A phenylalanine sits in a loop of 7,8-dihydroneopterin aldolase, an enzyme of folate synthesis, here from Actinomycetota. It forms part of the site that this antibody Fv is designed to recognize. Every structure and effect on binding below is a computed estimate, and none has been measured.

Target sequence: MDEIRLRGLTVTGHHGVFEQEKREGQPFVIDATLGVDTREAARTDHLGDTVDYGALADELAEIVAGPSFDLIETLAERLAETALELAGVQWVEIVVHKPQAPIARQFADVAVKIRRERS

Starting design: VH: QVQLQQPGAEVVKPGASVRLSCKASGYTFTKSDTNWVKQRPGQGLEWIGNIYPGVGLTNHNEKFKSKATLTADTSSSTAYMQLSSLTSDDSAVYYCARGQPGNFALDYWGQGTTLTVSS VL: DVQMTQSPASLSVSVGETVTITCRASENIGFLLAWYQQKQGKSPQLLVYAADNLAAGVPSRFSGSGSGTQYSLKINSLQSEDFGSYYCQHAFFSSSTFGSGTKLEIK

The predicted pose of the binder on its target:
């Protein structure tokens, strides 16, 4: 199955358990990979026959910037649910990166990766 | 070796502007924030603000929001702070320092630039 | 914004003594606290990050502790090179506040 990939969507969000996270926020980086069939859009060359990844980026950004969740797992699930509502999307892979996660040790990145399929 | 290089001194006239530099080496500049700290003679440390060059975000202590402009050049791994409308109160040592993701401690400091605002 | 109250402002002690410096935060800051040493005429240097982790190269006679709103830096068996100024700091992504400092002087 063909894929559409949206990578590096960076949005300030307020997700986390720390009061400072809920108040100040931090950047989250979202990667979304959509399982789609691109052949009809390629045949017709019509924007209406493909997934509107511009609109998807806006919707995902609104969720990341929206109400706070304690866990990035919860955020990832909500992003996946939204992506699967788009016509033509058969499955989605969401990666939520939280590079400034408050962790008492040194680290390079913290991320959650999930895959969800249309039932 | 992590290093932050700053000029040792700058002498400027009241009412002028100055741009202080902080050249980073020995680490990935875009993976950390660069912080600016003011210290007047015989006084304590005062956080001015920071810049996250990898995500293009700057933050300020409210006291310095109209005084300091923070920028970075990722191609040269150099952070800059421009101070405007200089007065004798701006005479101080200005440090740059690298922040650690997740714990926000300033683990490496430049040598400081001594700014003298004098007629 | 988080306010940091550091005490004492100065302390006169002898080599070999044990010293405790304290910081109080205006709200729960968890582990988001660091300690710095500044010797006269030099840049500050990180001593403790995340409340209780020693930075690389810091002697084991230094220790950080605390949680919530109360934090301490302890120096056991003080050495002559330990005299100088000490600062606590709370910081997160977009804000930072230093304590007012503690000057540690030779008695």
């Amino acid at each position: 199955m063909d894929e559409i990939r949206l990578r590096g969507l960076t949005v300030t969000g307020h997700h986390g358990v720390f009061e400072q996270e809920k108040r100040e926020g931090q950047p989250f980086v979202i990667d979304a990979t959509l399982g789609v069939d691109t052949r009809e859009a390629a045949r017709t060359d019509h924007l209406g026959d493909t997934v509107d990844y511009g609109a998807l980026a806006d919707e995902l950004a609104e969720i990341v910037a929206g109400p706070s969740f304690d866990l990035i797992e919860t955020l990832a699930e909500r992003l996946a649910e939204t992506a699967l509502e788009l016509a033509g999307v058969q499955w989605v892979e969401i990666v939520v990166h939280k590079p400034q996660a408050p962790i008492a040790r040194q680290f390079a990145d913290v991320a959650v990766k999930i895959r969800r399929e249309r039932s | 070796q992590v290093q932050l290089q700053q000029p040792g001194a700058e002498v400027v006239k009241p009412g002028a502007s100055v741009r202080l530099s902080c050249k980073a080496s020995g680490y990935t500049f875009t993976k950390s924030d660069t912080n600016w700290v003011k210290q007047r003679p015989g006084q304590g440390l005062e956080w001015i603000g920071n810049i996250y060059p990898g995500v293009g975000l700057t933050n300020h202590n409210e006291k310095f929001k109209s005084k300091a402009t923070l920028t970075a050049d990722t191609s040269s791994s150099t952070a800059y702070m421009q101070l405007s409308s200089l007065t004798s109160d701006d005479s101080a040592v200005y440090y740059c320092a690298r922040g650690q993701p997740g714990n926000f401690a300033l683990d490496y400091w430049g040598q400081g630039t001594t700014l003298t605002v004098s007629s | 914004d988080v306010q940091m109250t550091q005490s004492p402002a100065s302390l006169s002690v002898s080599v070999g003594e044990t010293v405790t410096i304290t910081c109080r935060a205006s709200e729960n800051i968890g582990f988001l606290l660091a300690w710095y040493q500044q010797k006269q005429g030099k840049s500050p240097q990180l001593l403790v990050y995340a409340a209780d982790n020693l930075a690389a190269g810091v002697p084991s006679r230094f220790s950080g502790s605390g949680s919530g709103t109360q934090y301490s830096l302890k120096i056991n068996s003080l050495q002559s090179e330990d005299f100088g100024s000490y600062y606590c700091q709370h910081a997160f992504f977009s804000s930072s506040t230093f304590g007012s400092g503690t000057k540690l002087e030779i008695k």

Numbering is sequential along each chain, and residues without a heavy-chain or light-chain label belong to the target. The phenylalanine is Phe18. It is followed by a short helix bearing Gln20, Glu21, Arg23 and Glu24, then a strand with Gln26 and Pro27. A second loop runs from Pro99 to Phe107. At the start, the light chain makes most of the contacts, while the heavy chain meets Gln100. Each variant is compared with the reference, the best design up to that point.

## Variant 1: light-chain 30

Light-chain Gly30Glu replaces a CDR-L1 glycine that only grazes Phe18. The variant is predicted to bind more tightly and becomes the reference. The glutamate rests against Phe18, although light-chain Leu32 loses its contact there. Its methylene groups probably cover ring surface that glycine cannot reach.

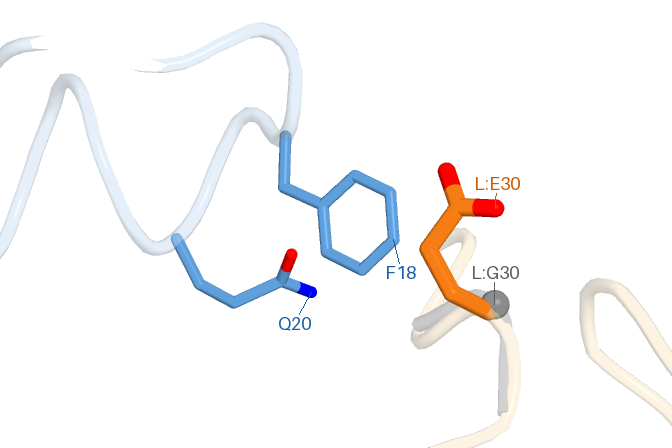
Light-chain Gly30Glu beside Phe18 and Gln20, with the old side chain gray, the new one orange and target residues blue. Only one of the repeated predictions is pictured each time, with dashes for its possible hydrogen bonds; only those that persist from model to model count as bonds in the text.

## Variant 2: heavy-chain 52, light-chain 32

Heavy-chain Tyr52Phe removes the hydroxyl from a ring that brushes Gln100, and light-chain Leu32Phe enlarges a residue lying against Gln20. The pair is expected to hurt and is dropped. Heavy-chain Phe52 now presses on Gln100 and light-chain Phe32 adds Pro102, but light-chain Phe93 loses Gln100. That loss may outweigh the gains, though neither mutation can be blamed individually.

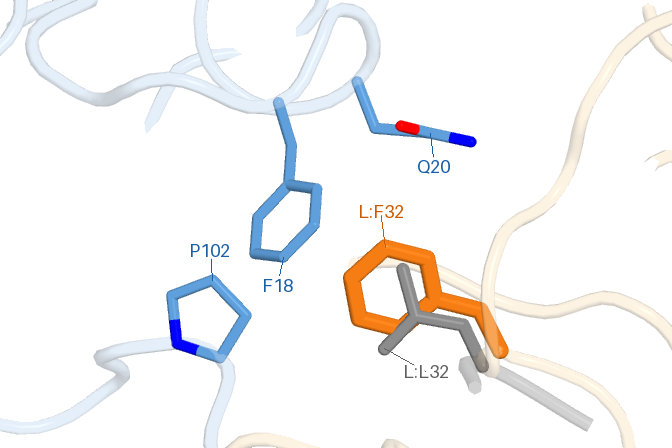
Light-chain Leu32Phe with Phe18, Gln20 and Pro102.

## Variant 3: light-chain 93

Light-chain Phe93Gly strips away a CDR-L3 ring that contacts Gln26, Pro27 and Gln100. Predicted binding is far weaker, so the phenylalanine stays. The complex no longer has a reliable modelled arrangement. Glycine probably leaves a gap between the target's strand and loop, and may also loosen CDR-L3.

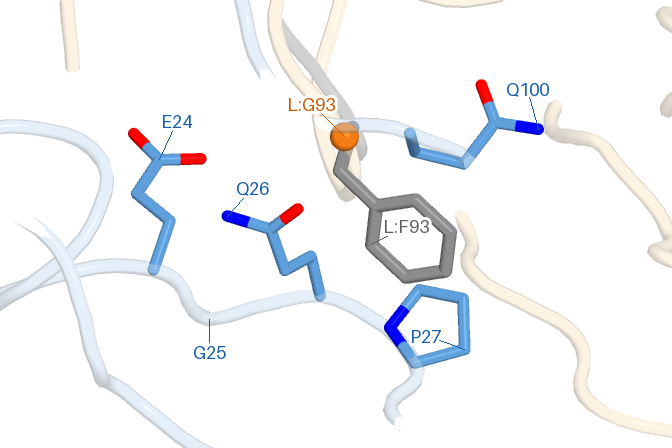
Light-chain Phe93Gly with Gln26, Pro27 and Gln100.

## Variant 4: heavy-chain 102, light-chain 31

Heavy-chain Gly102Trp alters a CDR-H3 residue whose backbone hydrogen-bonds to Gln100. Light-chain Phe31Tyr adds a hydroxyl to a ring set against Phe18, Pro102, Ile103 and Ala104. Together they are predicted to impair binding severely, and both are discarded. No convincing placement on the target emerges. Tryptophan may not fit where the backbone approaches so closely, or the hydroxyl may be unwelcome among nonpolar neighbors.

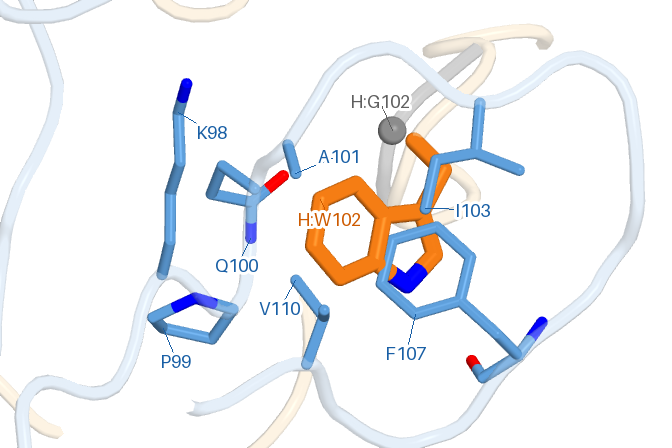
Heavy-chain Gly102Trp, laid onto the reference's pose, near Gln100, Ala101, Ile103 and Phe107.

## Variant 5: heavy-chain 31 and 55

Heavy-chain Lys31Ser changes a CDR-H1 residue with no lasting target contact, and heavy-chain Val55Phe changes a CDR-H2 residue that touches Thr10. This variant is predicted to improve binding, and both mutations are carried forward. The serine also stays clear of the target, while the phenylalanine lies against Pro27 and Pro99. Aromatic rings pair well with prolines, but this joint change does not show that the ring is responsible.

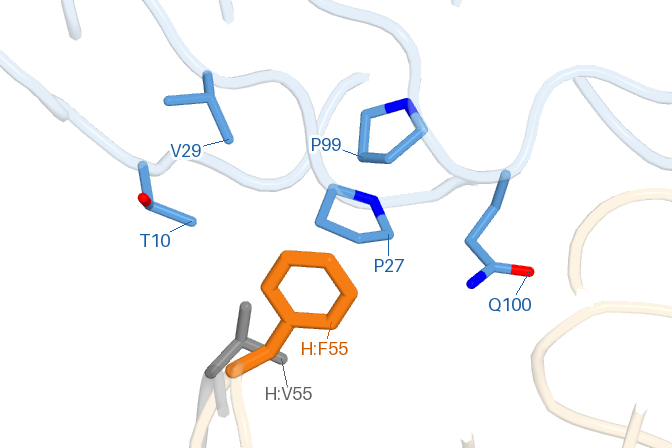
Heavy-chain Val55Phe with Thr10, Pro27 and Pro99.

## Variant 6: heavy-chain 102, light-chain 92

Heavy-chain Gly102Ala adds a methyl group to the residue bonded to Gln100. Light-chain Phe92Leu shrinks a side chain that spans Gln20, Glu21, Glu24 and Pro102. The combination is expected to hurt badly, leaving the reference unchanged. Again the antibody's position cannot be modelled with confidence. The glycine's site may have no room for any side chain, or leucine may cover the helix too poorly.

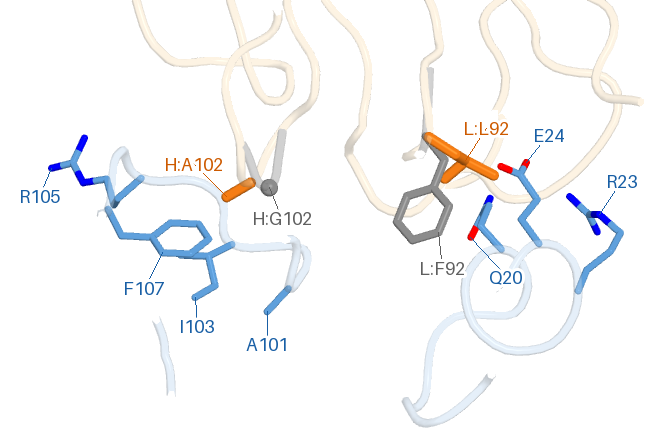
Light-chain Phe92Leu and heavy-chain Gly102Ala, laid onto the reference's pose, with Gln20, Glu24, Ala101 and Ile103.

## Variant 7: heavy-chain 32 and 103, light-chain 32

Heavy-chain Ser32Phe replaces a residue without steady contacts, heavy-chain Asn103Pro one that skims Ile103, and light-chain Leu32Phe one that leans on Gln20. Tighter binding is predicted, making this the new reference.

Heavy-chain Pro103 settles against Ala104 and Arg105, light-chain Phe32 meets Phe18 and Pro102, and heavy-chain Phe32 just reaches Gln106. Heavy-chain Gly102 trades its bond to Gln100 for a backbone-to-backbone hydrogen bond with Ile103. Heavy-chain Tyr52 gains Gln100 and heavy-chain Leu57 gains Pro27, while heavy-chain Phe104 leaves Gln100 and light-chain Asn28 loses its bond to Gln20.

Proline may hold CDR-H3 in a shape that suits the target loop, but the credit belongs to the trio. Light-chain Leu32Phe also appeared in variant 2, so a mutation's companions matter.

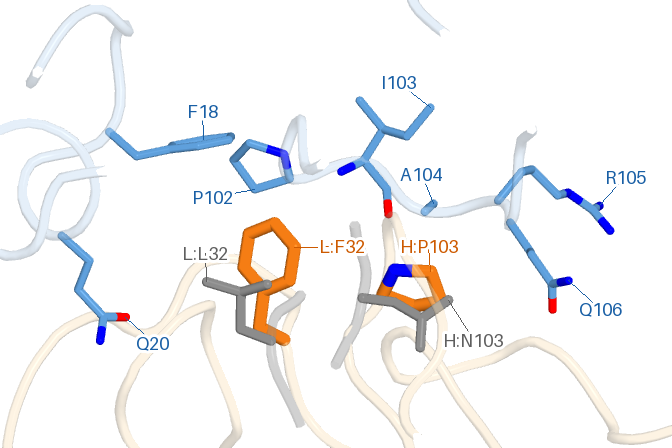
Light-chain Leu32Phe and heavy-chain Asn103Pro with Phe18, Pro102, Ala104 and Arg105.

## Variant 8: light-chain 93

Light-chain Phe93Leu puts a branched side chain in place of the ring on Gln26, Pro27 and Gln100. Predicted binding is about the same, and the reference stands. Leucine keeps both glutamines, exchanges Pro27 for Glu21 and makes a backbone hydrogen bond to Glu24. Set beside the glycine result, this suggests that nonpolar bulk matters more than aromaticity.

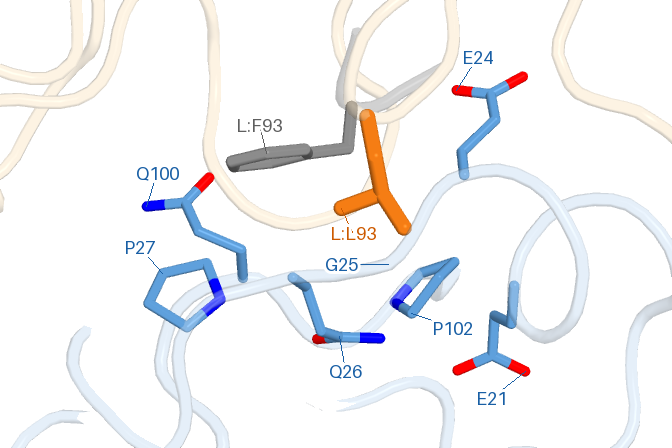
Light-chain Phe93Leu with Glu21, Glu24, Gln26, Pro27 and Gln100.

## Variant 9: heavy-chain 55

Heavy-chain Phe55Val restores the original residue where the ring now covers Thr10, Pro27 and Pro99. It is expected to make little difference and is not adopted. Valine touches only Pro27, which heavy-chain Leu57 no longer contacts. The ring's wider reach therefore seems dispensable in this background, a further reason not to credit it alone for variant 5.

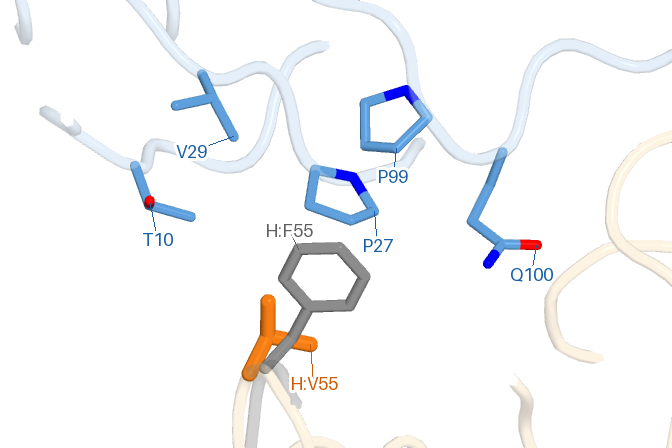
Heavy-chain Phe55Val with Thr10, Pro27 and Pro99.

## Variant 10: heavy-chain 34 and 57

Heavy-chain Thr34Ile changes a residue that does not steadily touch the target, and heavy-chain Leu57Met changes one resting on Pro27. Binding is predicted to stay much as it was, so neither is kept. Isoleucine makes no stable contact, methionine retains Pro27, and heavy-chain Phe32 closes in on Gln106. One nonpolar side chain apparently stands in for another beside the proline.

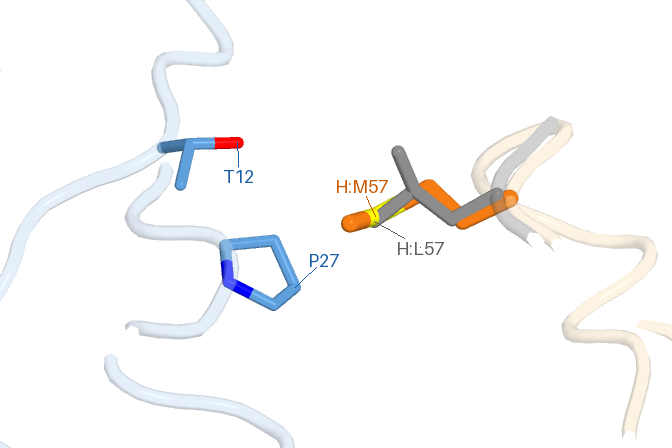
Heavy-chain Leu57Met with Thr12 and Pro27.

## Variant 11: heavy-chain 52 and 103

Heavy-chain Tyr52Phe alters the ring on Gln100, while heavy-chain Pro103Glu replaces the proline against Ala104 and Arg105. The variant is predicted to bind much more weakly and is set aside. The ring keeps Gln100, but glutamate only brushes Ile103 and Ala104, forming no salt bridge with Arg105.

Heavy-chain Gly102 and Phe104 return to Gln100, giving up Ile103 and Pro102 respectively. Light-chain Asn28 regains Gln20, and heavy-chain Leu57 loses Pro27. This partial reversal of variant 7 suggests that the proline supports the newer arrangement, although the missing hydroxyl may contribute to the outcome.

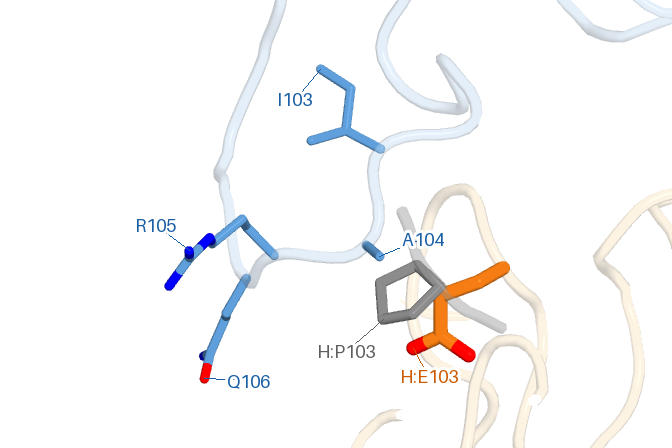
Heavy-chain Pro103Glu with Ile103, Ala104 and Arg105.

## Variant 12: light-chain 93

Light-chain Phe93Gln offers an amide to Gln26, Pro27 and Gln100 in place of the ring. The mutation is predicted to impair binding, and phenylalanine is retained. Glutamine lies against Gln26 and hydrogen-bonds to it and to the Gln100 backbone, but Pro27 is lost, as is a bond from light-chain Asn53 to Arg105. New hydrogen bonds must repay the cost of shedding water, and here they seem a poor substitute for nonpolar bulk.

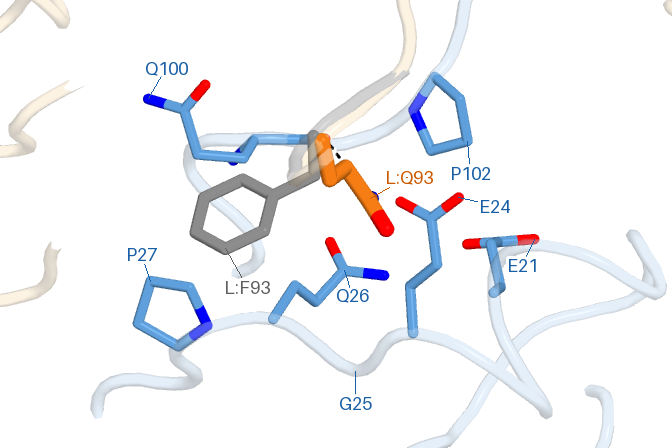
Light-chain Phe93Gln with Gln26, Pro27 and Gln100.

## Variant 13: heavy-chain 55

Heavy-chain Phe55Glu brings a charge to the position facing Thr10, Pro27 and Pro99. Weaker binding is expected, and the reference is unchanged. Glutamate touches only Pro27. Valine had the same limited contact without a clear penalty, so the likely problem is an unpaired carboxylate on a largely nonpolar patch.

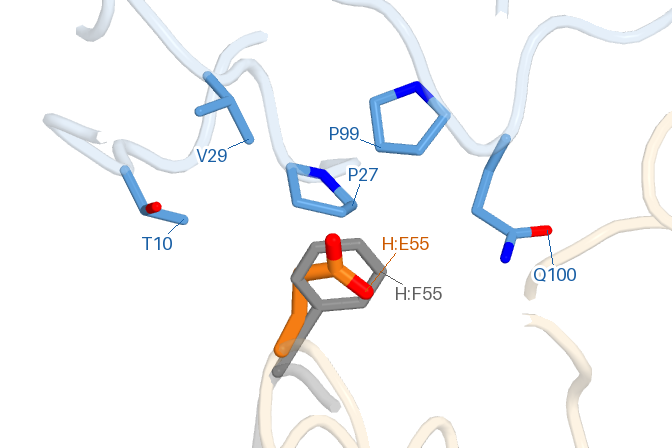
Heavy-chain Phe55Glu with Thr10, Pro27 and Pro99.

## Variant 14: heavy-chain 52 and 100

Heavy-chain Tyr52His shrinks the ring on the target's Gln100, and heavy-chain Gln100Ala shortens a CDR-H3 residue that grazes Gln106. These mutations are expected to hurt and are not carried forward. The alanine and heavy-chain Phe32 both rest on Gln106, and heavy-chain Pro101 gains Phe107, but histidine scarcely reaches the target's Gln100. Reduced cover there may outweigh the added contacts, though the two effects cannot be separated.

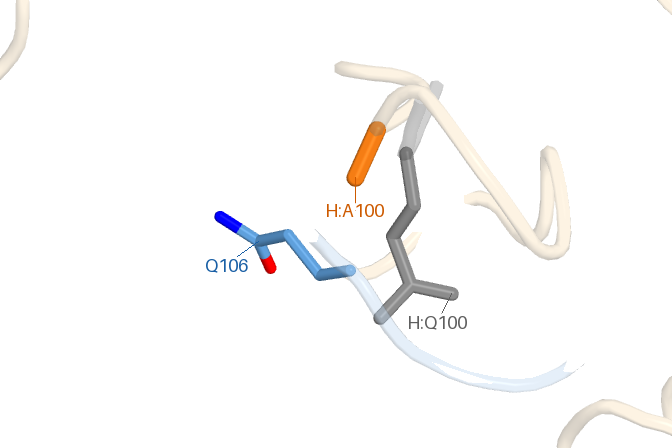
Heavy-chain Gln100Ala beside Gln106.

## Variant 15: heavy-chain 101, 103 and 107

Heavy-chain Pro101Arg replaces a residue lightly touching Pro99, Gln100 and Arg105 through Phe107. Heavy-chain Pro103Leu changes the contact with Ala104 and Arg105, and heavy-chain Asp107Tyr changes a faint one with Gln106. The variant is predicted to bind more weakly, so the reference holds.

Arginine lies along Pro99, Phe107 and Ala108 and bonds to the Phe107 backbone. Leucine contacts Pro102 through Ala104, and tyrosine finds no steady partner. Heavy-chain Gly102 and Phe104 again engage Gln100, and light-chain Glu30 bonds to the Glu19 backbone, but CDR-H2 loses contacts with Thr10, Pro27 and Gln100. Removing both prolines may relax CDR-H3 and shift the heavy chain.

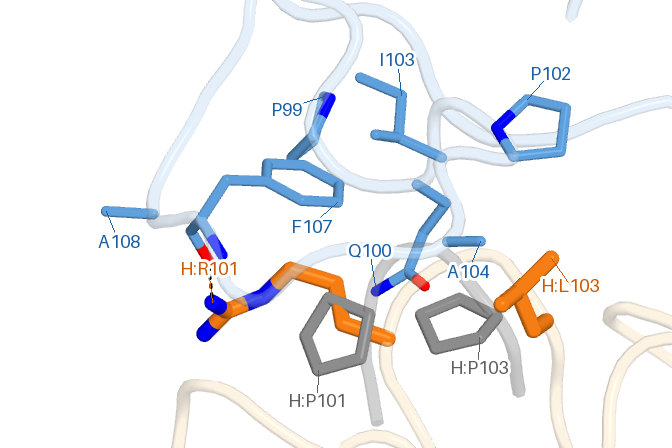
Heavy-chain Pro101Arg and Pro103Leu with Pro99, Pro102, Ile103, Ala104 and Phe107.

## The resulting design

The best design is variant 7, which is predicted to bind far more tightly than the start and has a confidently modelled interface. It carries light-chain Gly30Glu and Leu32Phe, with heavy-chain Lys31Ser, Ser32Phe, Val55Phe and Asn103Pro.

Final design: VH: QVQLQQPGAEVVKPGASVRLSCKASGYTFTSFDTNWVKQRPGQGLEWIGNIYPGFGLTNHNEKFKSKATLTADTSSSTAYMQLSSLTSDDSAVYYCARGQPGPFALDYWGQGTTLTVSS VL: DVQMTQSPASLSVSVGETVTITCRASENIEFFLAWYQQKQGKSPQLLVYAADNLAAGVPSRFSGSGSGTQYSLKINSLQSEDFGSYYCQHAFFSSSTFGSGTKLEIK

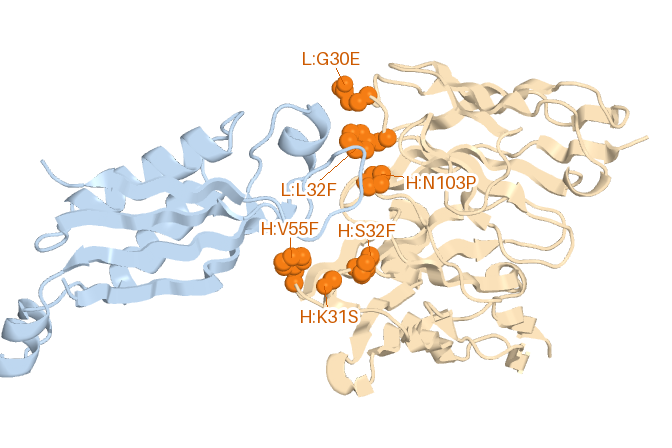
The whole final complex, with the target pale blue, the binder pale orange and side chains that differ from the start as orange spheres.

The predictions favor covering Phe18 and the nonpolar stretch from Pro102 to Ala104, using light-chain Glu30, Phe31 and Phe32. At the helix, the preferred design combines light-chain Phe92 with polar partners: light-chain Glu27 for Arg23, light-chain His90 for Gln20, and light-chain Ser94 and Ser95 for Glu24. Light-chain Tyr49 and Asn53 hydrogen-bond to Arg105.

Around Pro27, the predictions favor nonpolar side chains: phenylalanine or leucine at light-chain 93, phenylalanine or valine at heavy-chain 55, and leucine or methionine at heavy-chain 57. They also favor keeping heavy-chain Tyr52 on Gln100 and heavy-chain Gly102 and Pro103 against the target loop, although these positions changed only alongside others.

The clearest things to avoid, according to the predictions, are glycine or glutamine at light-chain 93 and a negative charge at heavy-chain 55, along with paired mutations that enlarge heavy-chain Gly102 while altering light-chain Phe31 or Phe92.